The binder covers a patch on a PIN domain nuclease from Actinomycetota where helices and neighbouring loops mix small nonpolar side chains with acidic ones. It is a nanobody, numbered sequentially along its chain. None of these designs has been made or assayed, so structures and binding outcomes alike are predictions.

Target: MALLLDTHAAVWWLTDSPRLPKAAREAVATAVDDEGVFVSAISGIEVALEDSRRPMPPVEAFVEGAQASGFRVLLFDMQDAIAFSKLPRLHADPFDRALAAQAQRRNLTLMTADRILTKYPIAIYRL

Starting nanobody: DVQLQASGGGSVQAGGSLRLSCVASQNIDISFVSGWYRQVPGSQRERVALIARHGTNYAGSVEGRFTISRDNAKNSIYLQMNNLKPEDSAVYYCRAYDSGSYWGQGTQVTVSS

In silico complex, binder last:
Amino acid sequence: MALLLDTHAAVWWLTDSPRLPKAAREAVATAVDDEGVFVSAISGIEVALEDSRRPMPPVEAFVEGAQASGFRVLLFDMQDAIAFSKLPRLHADPFDRALAAQAQRRNLTLMTADRILTKYPIAIYRL
Amino acid sequence: DVQLQASGGGSVQAGGSLRLSCVASQNIDISFVSGWYRQVPGSQRERVALIARHGTNYAGSVEGRFTISRDNAKNSIYLQMNNLKPEDSAVYYCRAYDSGSYWGQGTQVTVSS
């Protein structure tokens, strides 16, 4: 299964957080060597914006840590924006909705703990 | 105040080996994301190798020849460089991320043909 990590799942992986369940951690490790694990440039923006209210790594560390983990970085393009516009208008964070659009368009399984994201018409790995 | 101190550079013949060391001040946690970068005069600094808690990443030009490692007990980051080529000649810098980003001063590597 090809995985797209949401921002929190990616940060939990990079920081070795116990909030990332063991089964999910094993799924990520397996996918790296198989169909791939992706992180989005959208998550990089989200990490950069959350500097004072919750501990986030520096955005450079997020990017370089993802690369060191064998993750592939997804750019956000205009076709992703079109996919974003066609998703149902749920009360999701715009960053999370953008991730859902990328997962849908690229046929990736989105790894997330967010209950709102599980309501989109996309494959979900629920944390 | 030197927060990261890089050493181990020098001159070698092509095909030779060097080991770079980078010792971080005790107040810097190197266990998250660390790396080695290099810069040739007139060019931008480029990534050579990264080490994170769950993996490493190498520039394509050094993969299979260089190995990044670290020793958290010694607060140190290493770069083992084997089969060196003249194009590896550069100033090498270590970098560590903690709550901020920290650079070492460079160490010169010169590889003669």

Each trial makes swaps in the template, the best design so far, and is compared with it.

## Trial 1

The binder's F32 in CDR1 rests on target L14, T15, P57 and A61, while A52 in CDR2 grazes G65 and A68. What happens to binding with F32M and A52L?

Predicted binding deteriorates sharply, and no reliable bound structure emerges. Losing the ring or crowding the helix with leucine could be responsible.

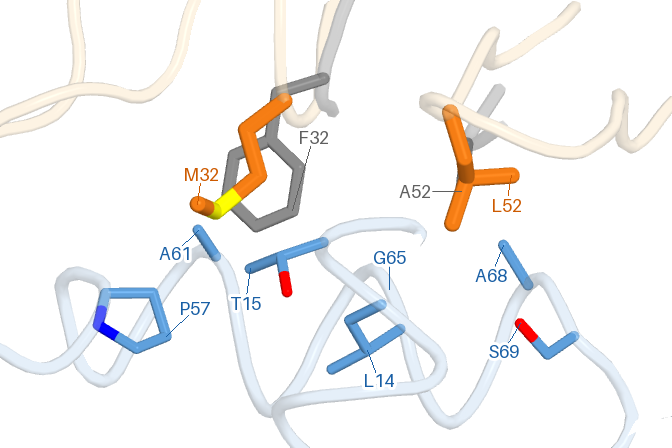
F32M and A52L near target L14, T15, P57, A61, G65 and A68, with old side chains gray, new ones orange and target residues blue. Throughout, dashed lines are the polar contacts of just the one model drawn; the description keeps to bonds found in a majority of the models.

## Trial 2

The binder's R53 in CDR2 lies against target T15 and hydrogen-bonds to its backbone; S99 in CDR3 brushes P58. Would a variant with R53Y and S99R beat the template?

Most likely, yes, and both swaps carry forward. Y53 covers target T15 and D16, while R99 still only brushes P58. Broader packing may outweigh the lost hydrogen bond, though neither swap is tried alone.

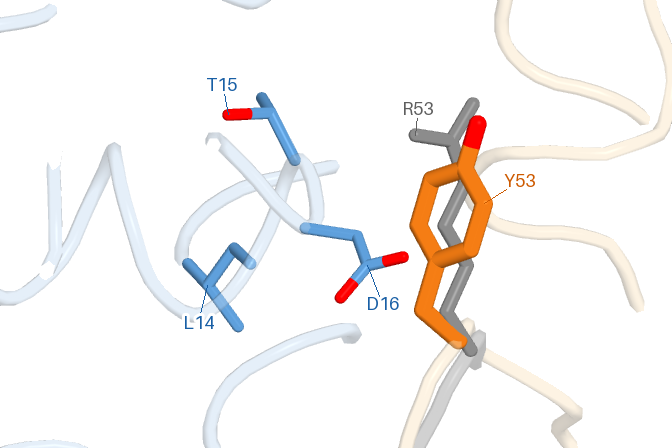
R53Y beside target L14, T15 and D16.

## Trial 3

The binder's N57 in CDR2 sits on target Q67 and A68. Does N57L give better affinity?

Yes, predicted affinity is better, and L57 joins the template. Its partners are unchanged, but leucine probably suits alanine's methyl group and glutamine's carbon stem better than a short polar amide does.

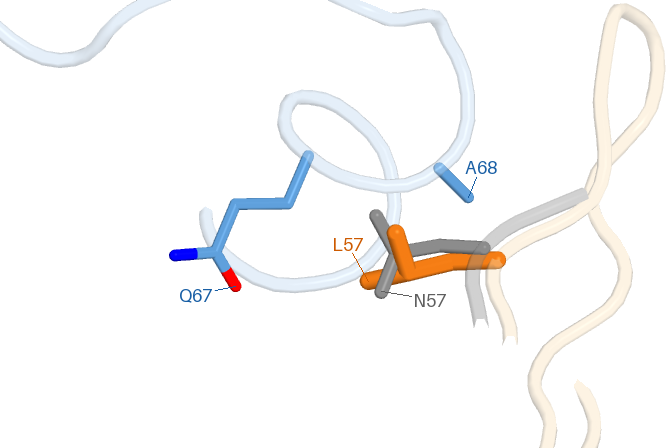
N57L beside target Q67 and A68.

## Trial 4

In the binder, L50 in CDR2 contacts target E64, Y53 covers T15 and D16, and R99 skims P58. What follows for binding from L50M, Y53F and R99I?

Decline, the prediction says. All three keep their partners and the binder's Y97 adds packing on target P58, so the contacts do not explain the loss.

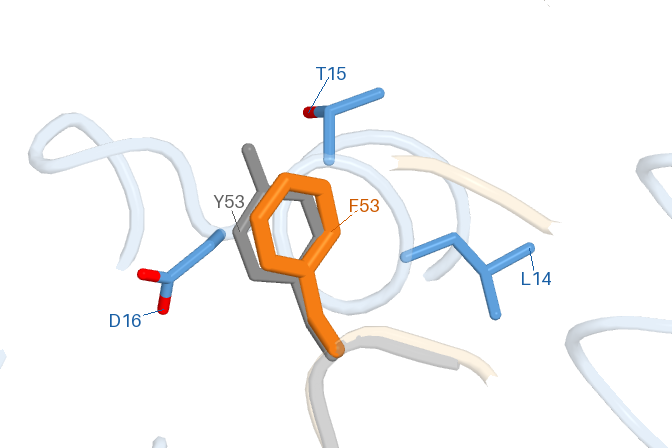
Y53F beside target L14, T15 and D16.

## Trial 5

The binder's V33 in CDR1 lightly touches target A61, E64 and G65. Imagine a version differing only by V33A: how would its affinity compare?

It is predicted to be much lower. A33 makes no lasting target contact. With these neighbours, valine's extra methyl groups may fill space that alanine leaves empty.

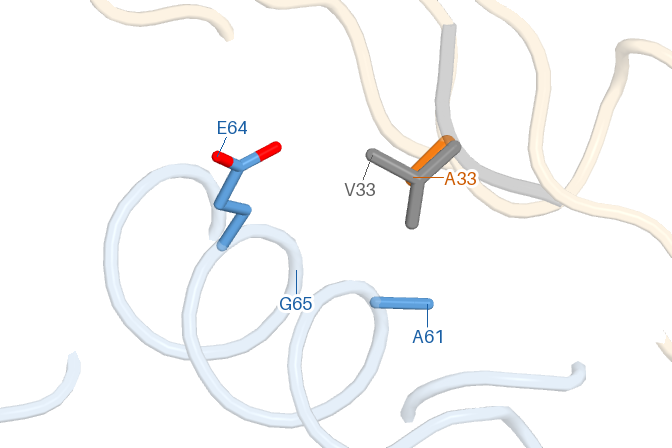
V33A beside target A61, E64 and G65.

## Trial 6

The binder's S31 in CDR1 has no stable target contact, L57 sits on target Q67 and A68, and R99 skims P58. What happens to binding with S31V, L57N and R99Y?

It probably deteriorates. V31 stays clear of the target, N57 keeps the same partners, and Y99 reaches target P55. The binder also loses R47's salt bridge to target E64 and H54's hydrogen bond to the W13 backbone. Undoing trial 3 plausibly contributes.

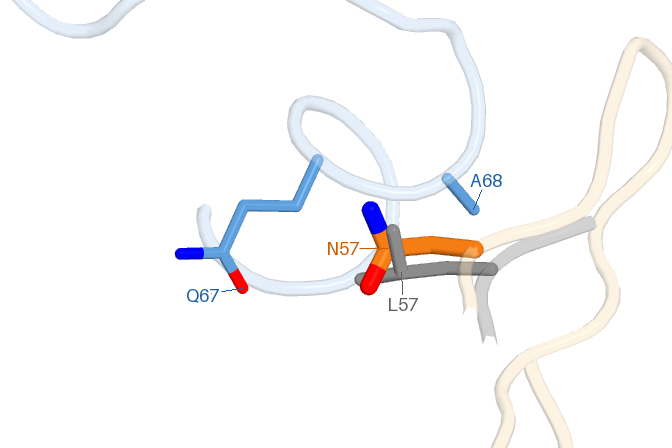
L57N beside target Q67 and A68.

## Trial 7

The binder's F32 rests on target L14, T15, P57 and A61, Y53 covers T15 and D16, and G100 in CDR3 grazes P58. Would F32W, Y53F and G100Y together beat the template?

Probably not; they would be about even, so the template stays. W32 trades target L14 and A61 for M56, while F53 and Y100 keep their predecessors' contacts. The larger ring seems to relocate packing rather than add to it.

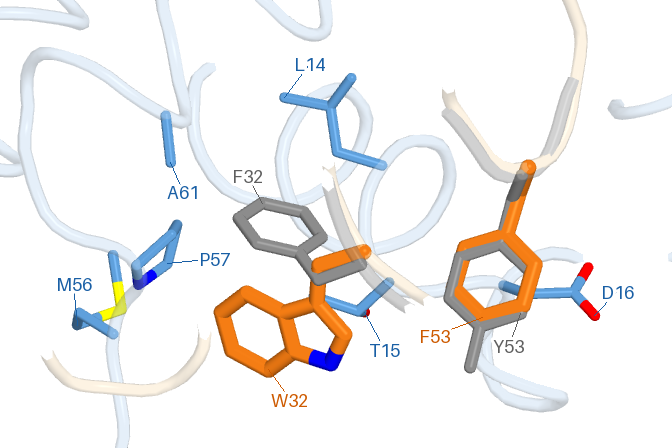
F32W and Y53F near target L14, T15, D16, M56, P57 and A61.

## Trial 8

The binder's L50 lies against target E64. Does L50F give better affinity?

No, predicted affinity is far poorer. F50 still reaches only E64, although the binder's R47 and Y97 gain packing on target E64 and P58 respectively. The contacts show no clear cause; the ring may lack room in this template.

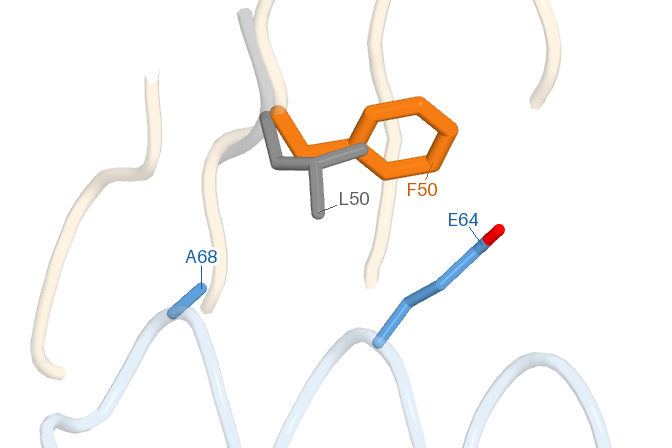
L50F beside target E64 and A68.

## Trial 9

The binder's I28 in CDR1 has no lasting target contact, Y53 covers target T15 and D16, and L57 sits on Q67 and A68. What is the effect on binding of I28A, Y53K and L57K?

None, to a predicted approximation, so the template stays. A28 remains out of contact, and both lysines keep the old partners, perhaps through their long carbon stems. The binder's V33 gains packing on target G65, while H54 loses its bond to the W13 backbone.

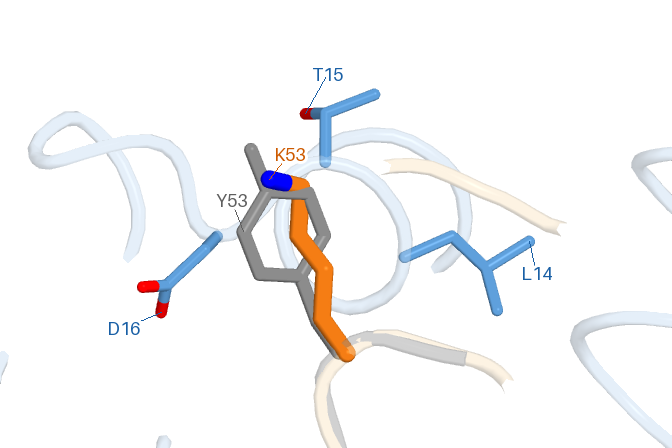
Y53K beside target L14, T15 and D16.

## Trial 10

The binder's I28 is off the interface, Y53 covers target T15 and D16, and G100 grazes P58. How would affinity compare with I28A, Y53I and G100P?

It is predicted to be higher, and all three swaps carry forward. I53 keeps both partners, while A28 and P100 make no stable contact. The binder's R99 now hydrogen-bonds to the backbone of target M56 and P57, and V33 settles on A61, though R47 loses a hydrogen bond to Q67. Proline may stiffen CDR3 and position the arginine, but its effect is not isolated.

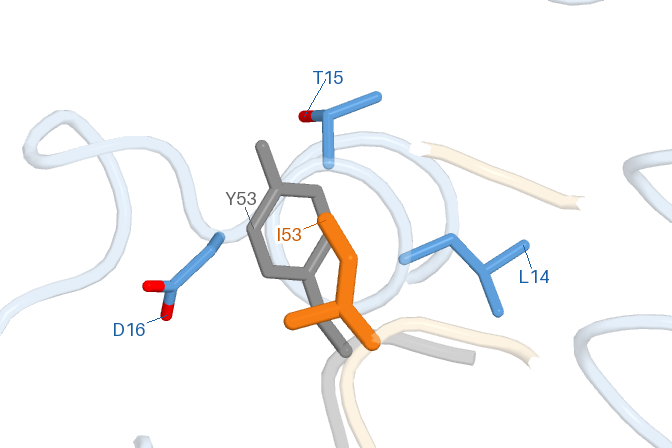
Y53I beside target L14, T15 and D16.

## Trial 11

The binder's I30 in CDR1 has no stable target contact, V33 rests on target A61, and L50 on E64. What happens to binding with I30L, V33A and L50F?

It probably improves, and this becomes the template. L30 stays off the target, A33 retains A61, and F50 spreads across target E64, G65 and A68. The binder's L57 gains E64, while F32 loses L14.

V33A and L50F each fared much worse alone, so the smaller residue may make room for the larger. I30L and the swaps from trial 10 could also matter.

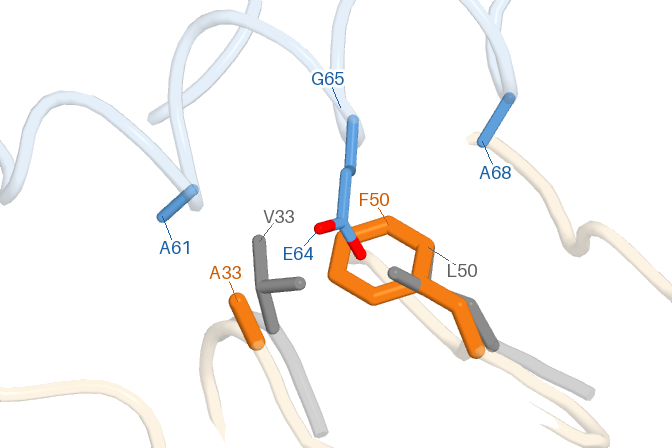
L50F and V33A near target A61, E64, G65 and A68.

## Trial 12

The binder's F32 contacts target T15, P57 and A61, L57 contacts E64, Q67 and A68, and R95 in CDR3 forms a salt bridge with E60. Would F32W, L57F and R95K together beat the template?

Probably not; they would fall far short. W32 exchanges target T15 for P58, F57 loses E64, and K95 keeps the salt bridge. The bulkier rings may fit poorly, despite new hydrogen bonds from the binder's R47 to target Q67 and from S101 to E60.

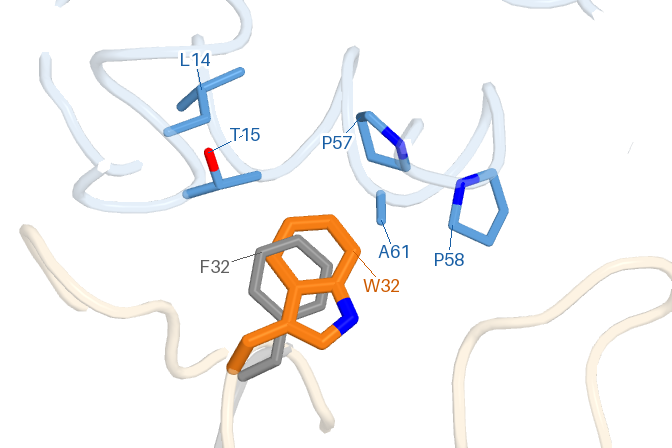
F32W near target L14, T15, P57, P58 and A61.

## Trial 13

The binder's G55 in CDR2 just reaches target A68. Does G55R give better affinity?

No, computed affinity is far poorer. R55 lies on target A68 and S69, but the binder's H54 loses its packing and hydrogen bond with W13, and L57 loses E64. A large side chain replacing glycine probably displaces the loop.

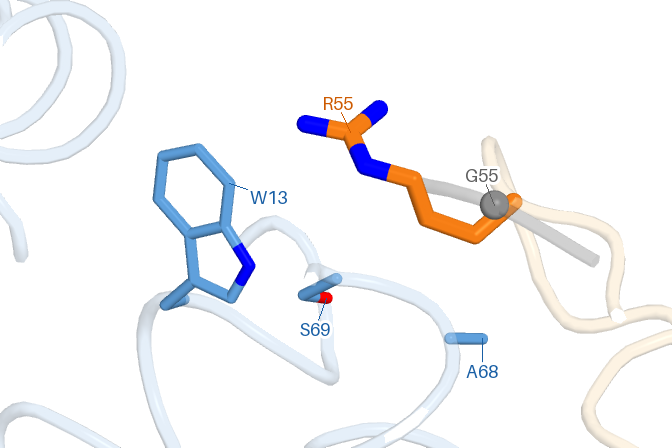
G55R near target W13, A68 and S69.

## Trial 14

The binder's F50 spans target E64, G65 and A68; Y97 in CDR3 rests on E60, A61 and E64 and hydrogen-bonds to E64. What follows for binding from F50G and Y97L?

Decline, predicted to be steep. G50 scarcely reaches target E64, L97 keeps the packing but cannot make the hydrogen bond, and the binder's R47 stops packing on E64. Removing both rings probably leaves this helix poorly covered.

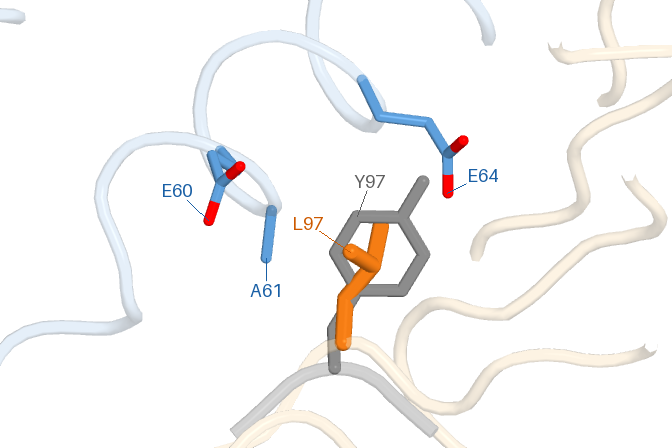
Y97L beside target E60, A61 and E64.

## Trial 15

The binder's T56 in CDR2 brushes target A68. Imagine a version differing only by T56P: how would its affinity compare?

It is expected to be lower. P56 still brushes A68, but the binder's H54 loses its hydrogen bond to target D16. Proline's constrained backbone may shift the histidine.

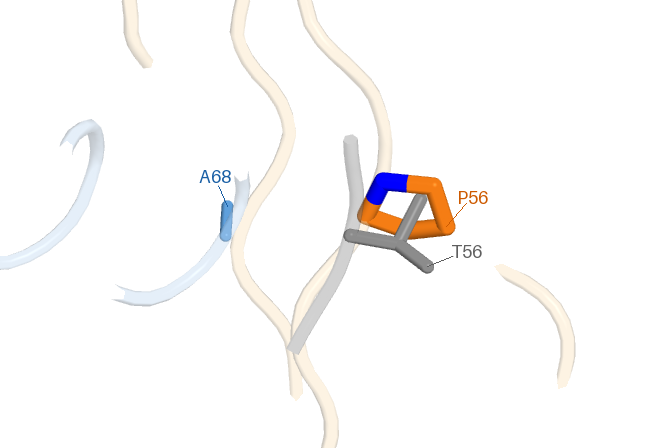
T56P beside target A68.

## Trial 16

The binder's I53 covers target T15 and D16, and Y97 rests on E60, A61 and E64, hydrogen-bonding to E64. What happens to binding with I53Q and Y97L?

Predicted binding deteriorates greatly. Q53 only grazes target L14 and D16, and L97 loses E64 altogether. Weaker contact at either site could explain it.

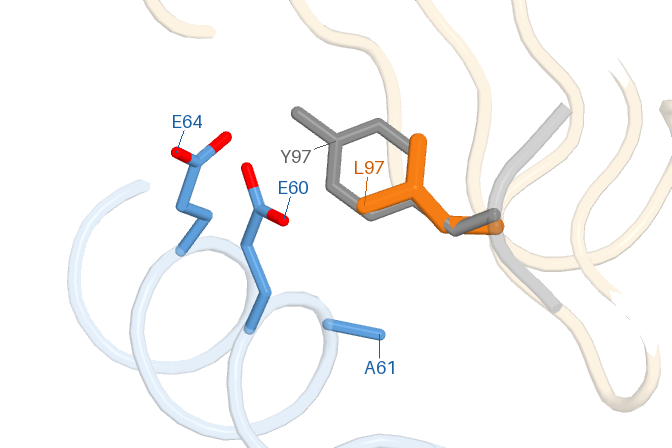
Y97L beside target E60, A61 and E64.

## Trial 17

The binder's A28 is off the interface, F50 spans target E64, G65 and A68, and R99 rests on P58 while hydrogen-bonding to the M56 and P57 backbone. Would A28I, F50L and R99S together beat the template?

Probably not; they would fall well short. I28 makes no stable contact, L50 reaches only target E64, and S99 merely skims P58. The binder's L57 also loses E64 and Q67. Serine is presumably too short for the backbone bonds, and leucine alongside A33 recreates the pairing from trial 5.

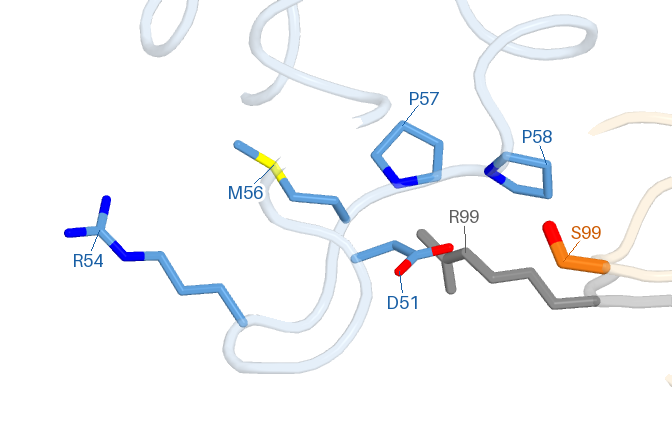
R99S near target D51, R54, M56, P57 and P58.

## Trial 18

The binder's F50 spans target E64, G65 and A68, L57 contacts E64, Q67 and A68, and R99 engages M56, P57 and P58. Do F50L, L57K and R99S give better affinity?

No, predicted affinity is far poorer, and the modelled complex is too uncertain to read contacts from. F50L and R99S, shared with trial 17, are plausible causes.

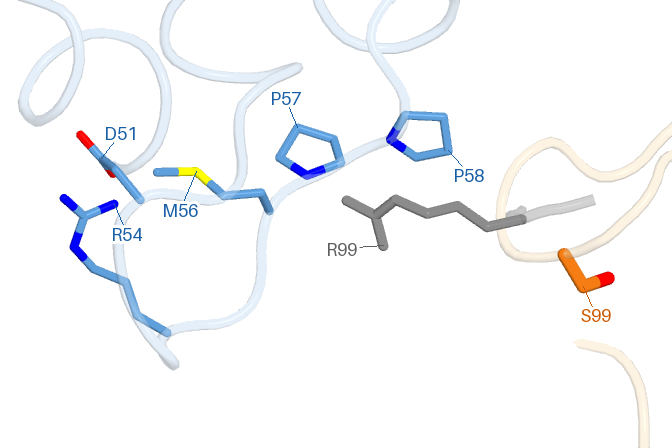
R99S near target D51, R54, M56, P57 and P58.

## What the target wants

The best design comes from trial 11. It carries I28A, I30L, V33A, L50F, R53I, N57L, S99R and G100P, has a confidently modelled interface, and is predicted to bind far better than the start.

Final nanobody: DVQLQASGGGSVQAGGSLRLSCVASQNADLSFASGWYRQVPGSQRERVAFIAIHGTLYAGSVEGRFTISRDNAKNSIYLQMNNLKPEDSAVYYCRAYDRPSYWGQGTQVTVSS

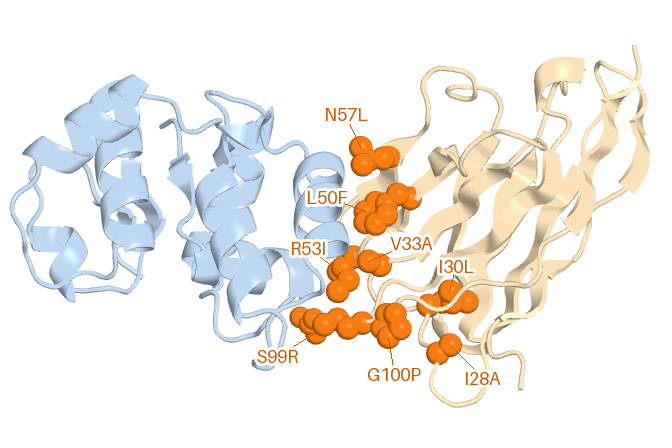
The final complex, with the target pale blue, the binder pale orange and side chains that differ from the start as orange spheres.

The predictions favor nonpolar cover along the target's helix from E60 to A68. In the binder, this means phenylalanine at 50 paired with a small alanine at 33, and leucine at 57. The helix's acids find polar partners: the binder's R95 meets target E60, while framework R47 and the hydroxyl of Y97 meet E64.

Around target W13 to D16, the favored binder keeps H54 for hydrogen bonds and a side chain at 53 that can pack, such as isoleucine. Its F32 bridges target T15, P57 and A61. The long R99, next to P100, donates hydrogen bonds to the backbone of target M56 and P57.

The predictions argue against arginine at binder position 55, proline at 56, and changing 33 or 50 without regard to the other. Shortening R99 or removing the ring of Y97 also looks unfavorable, though these swaps were only tried alongside others.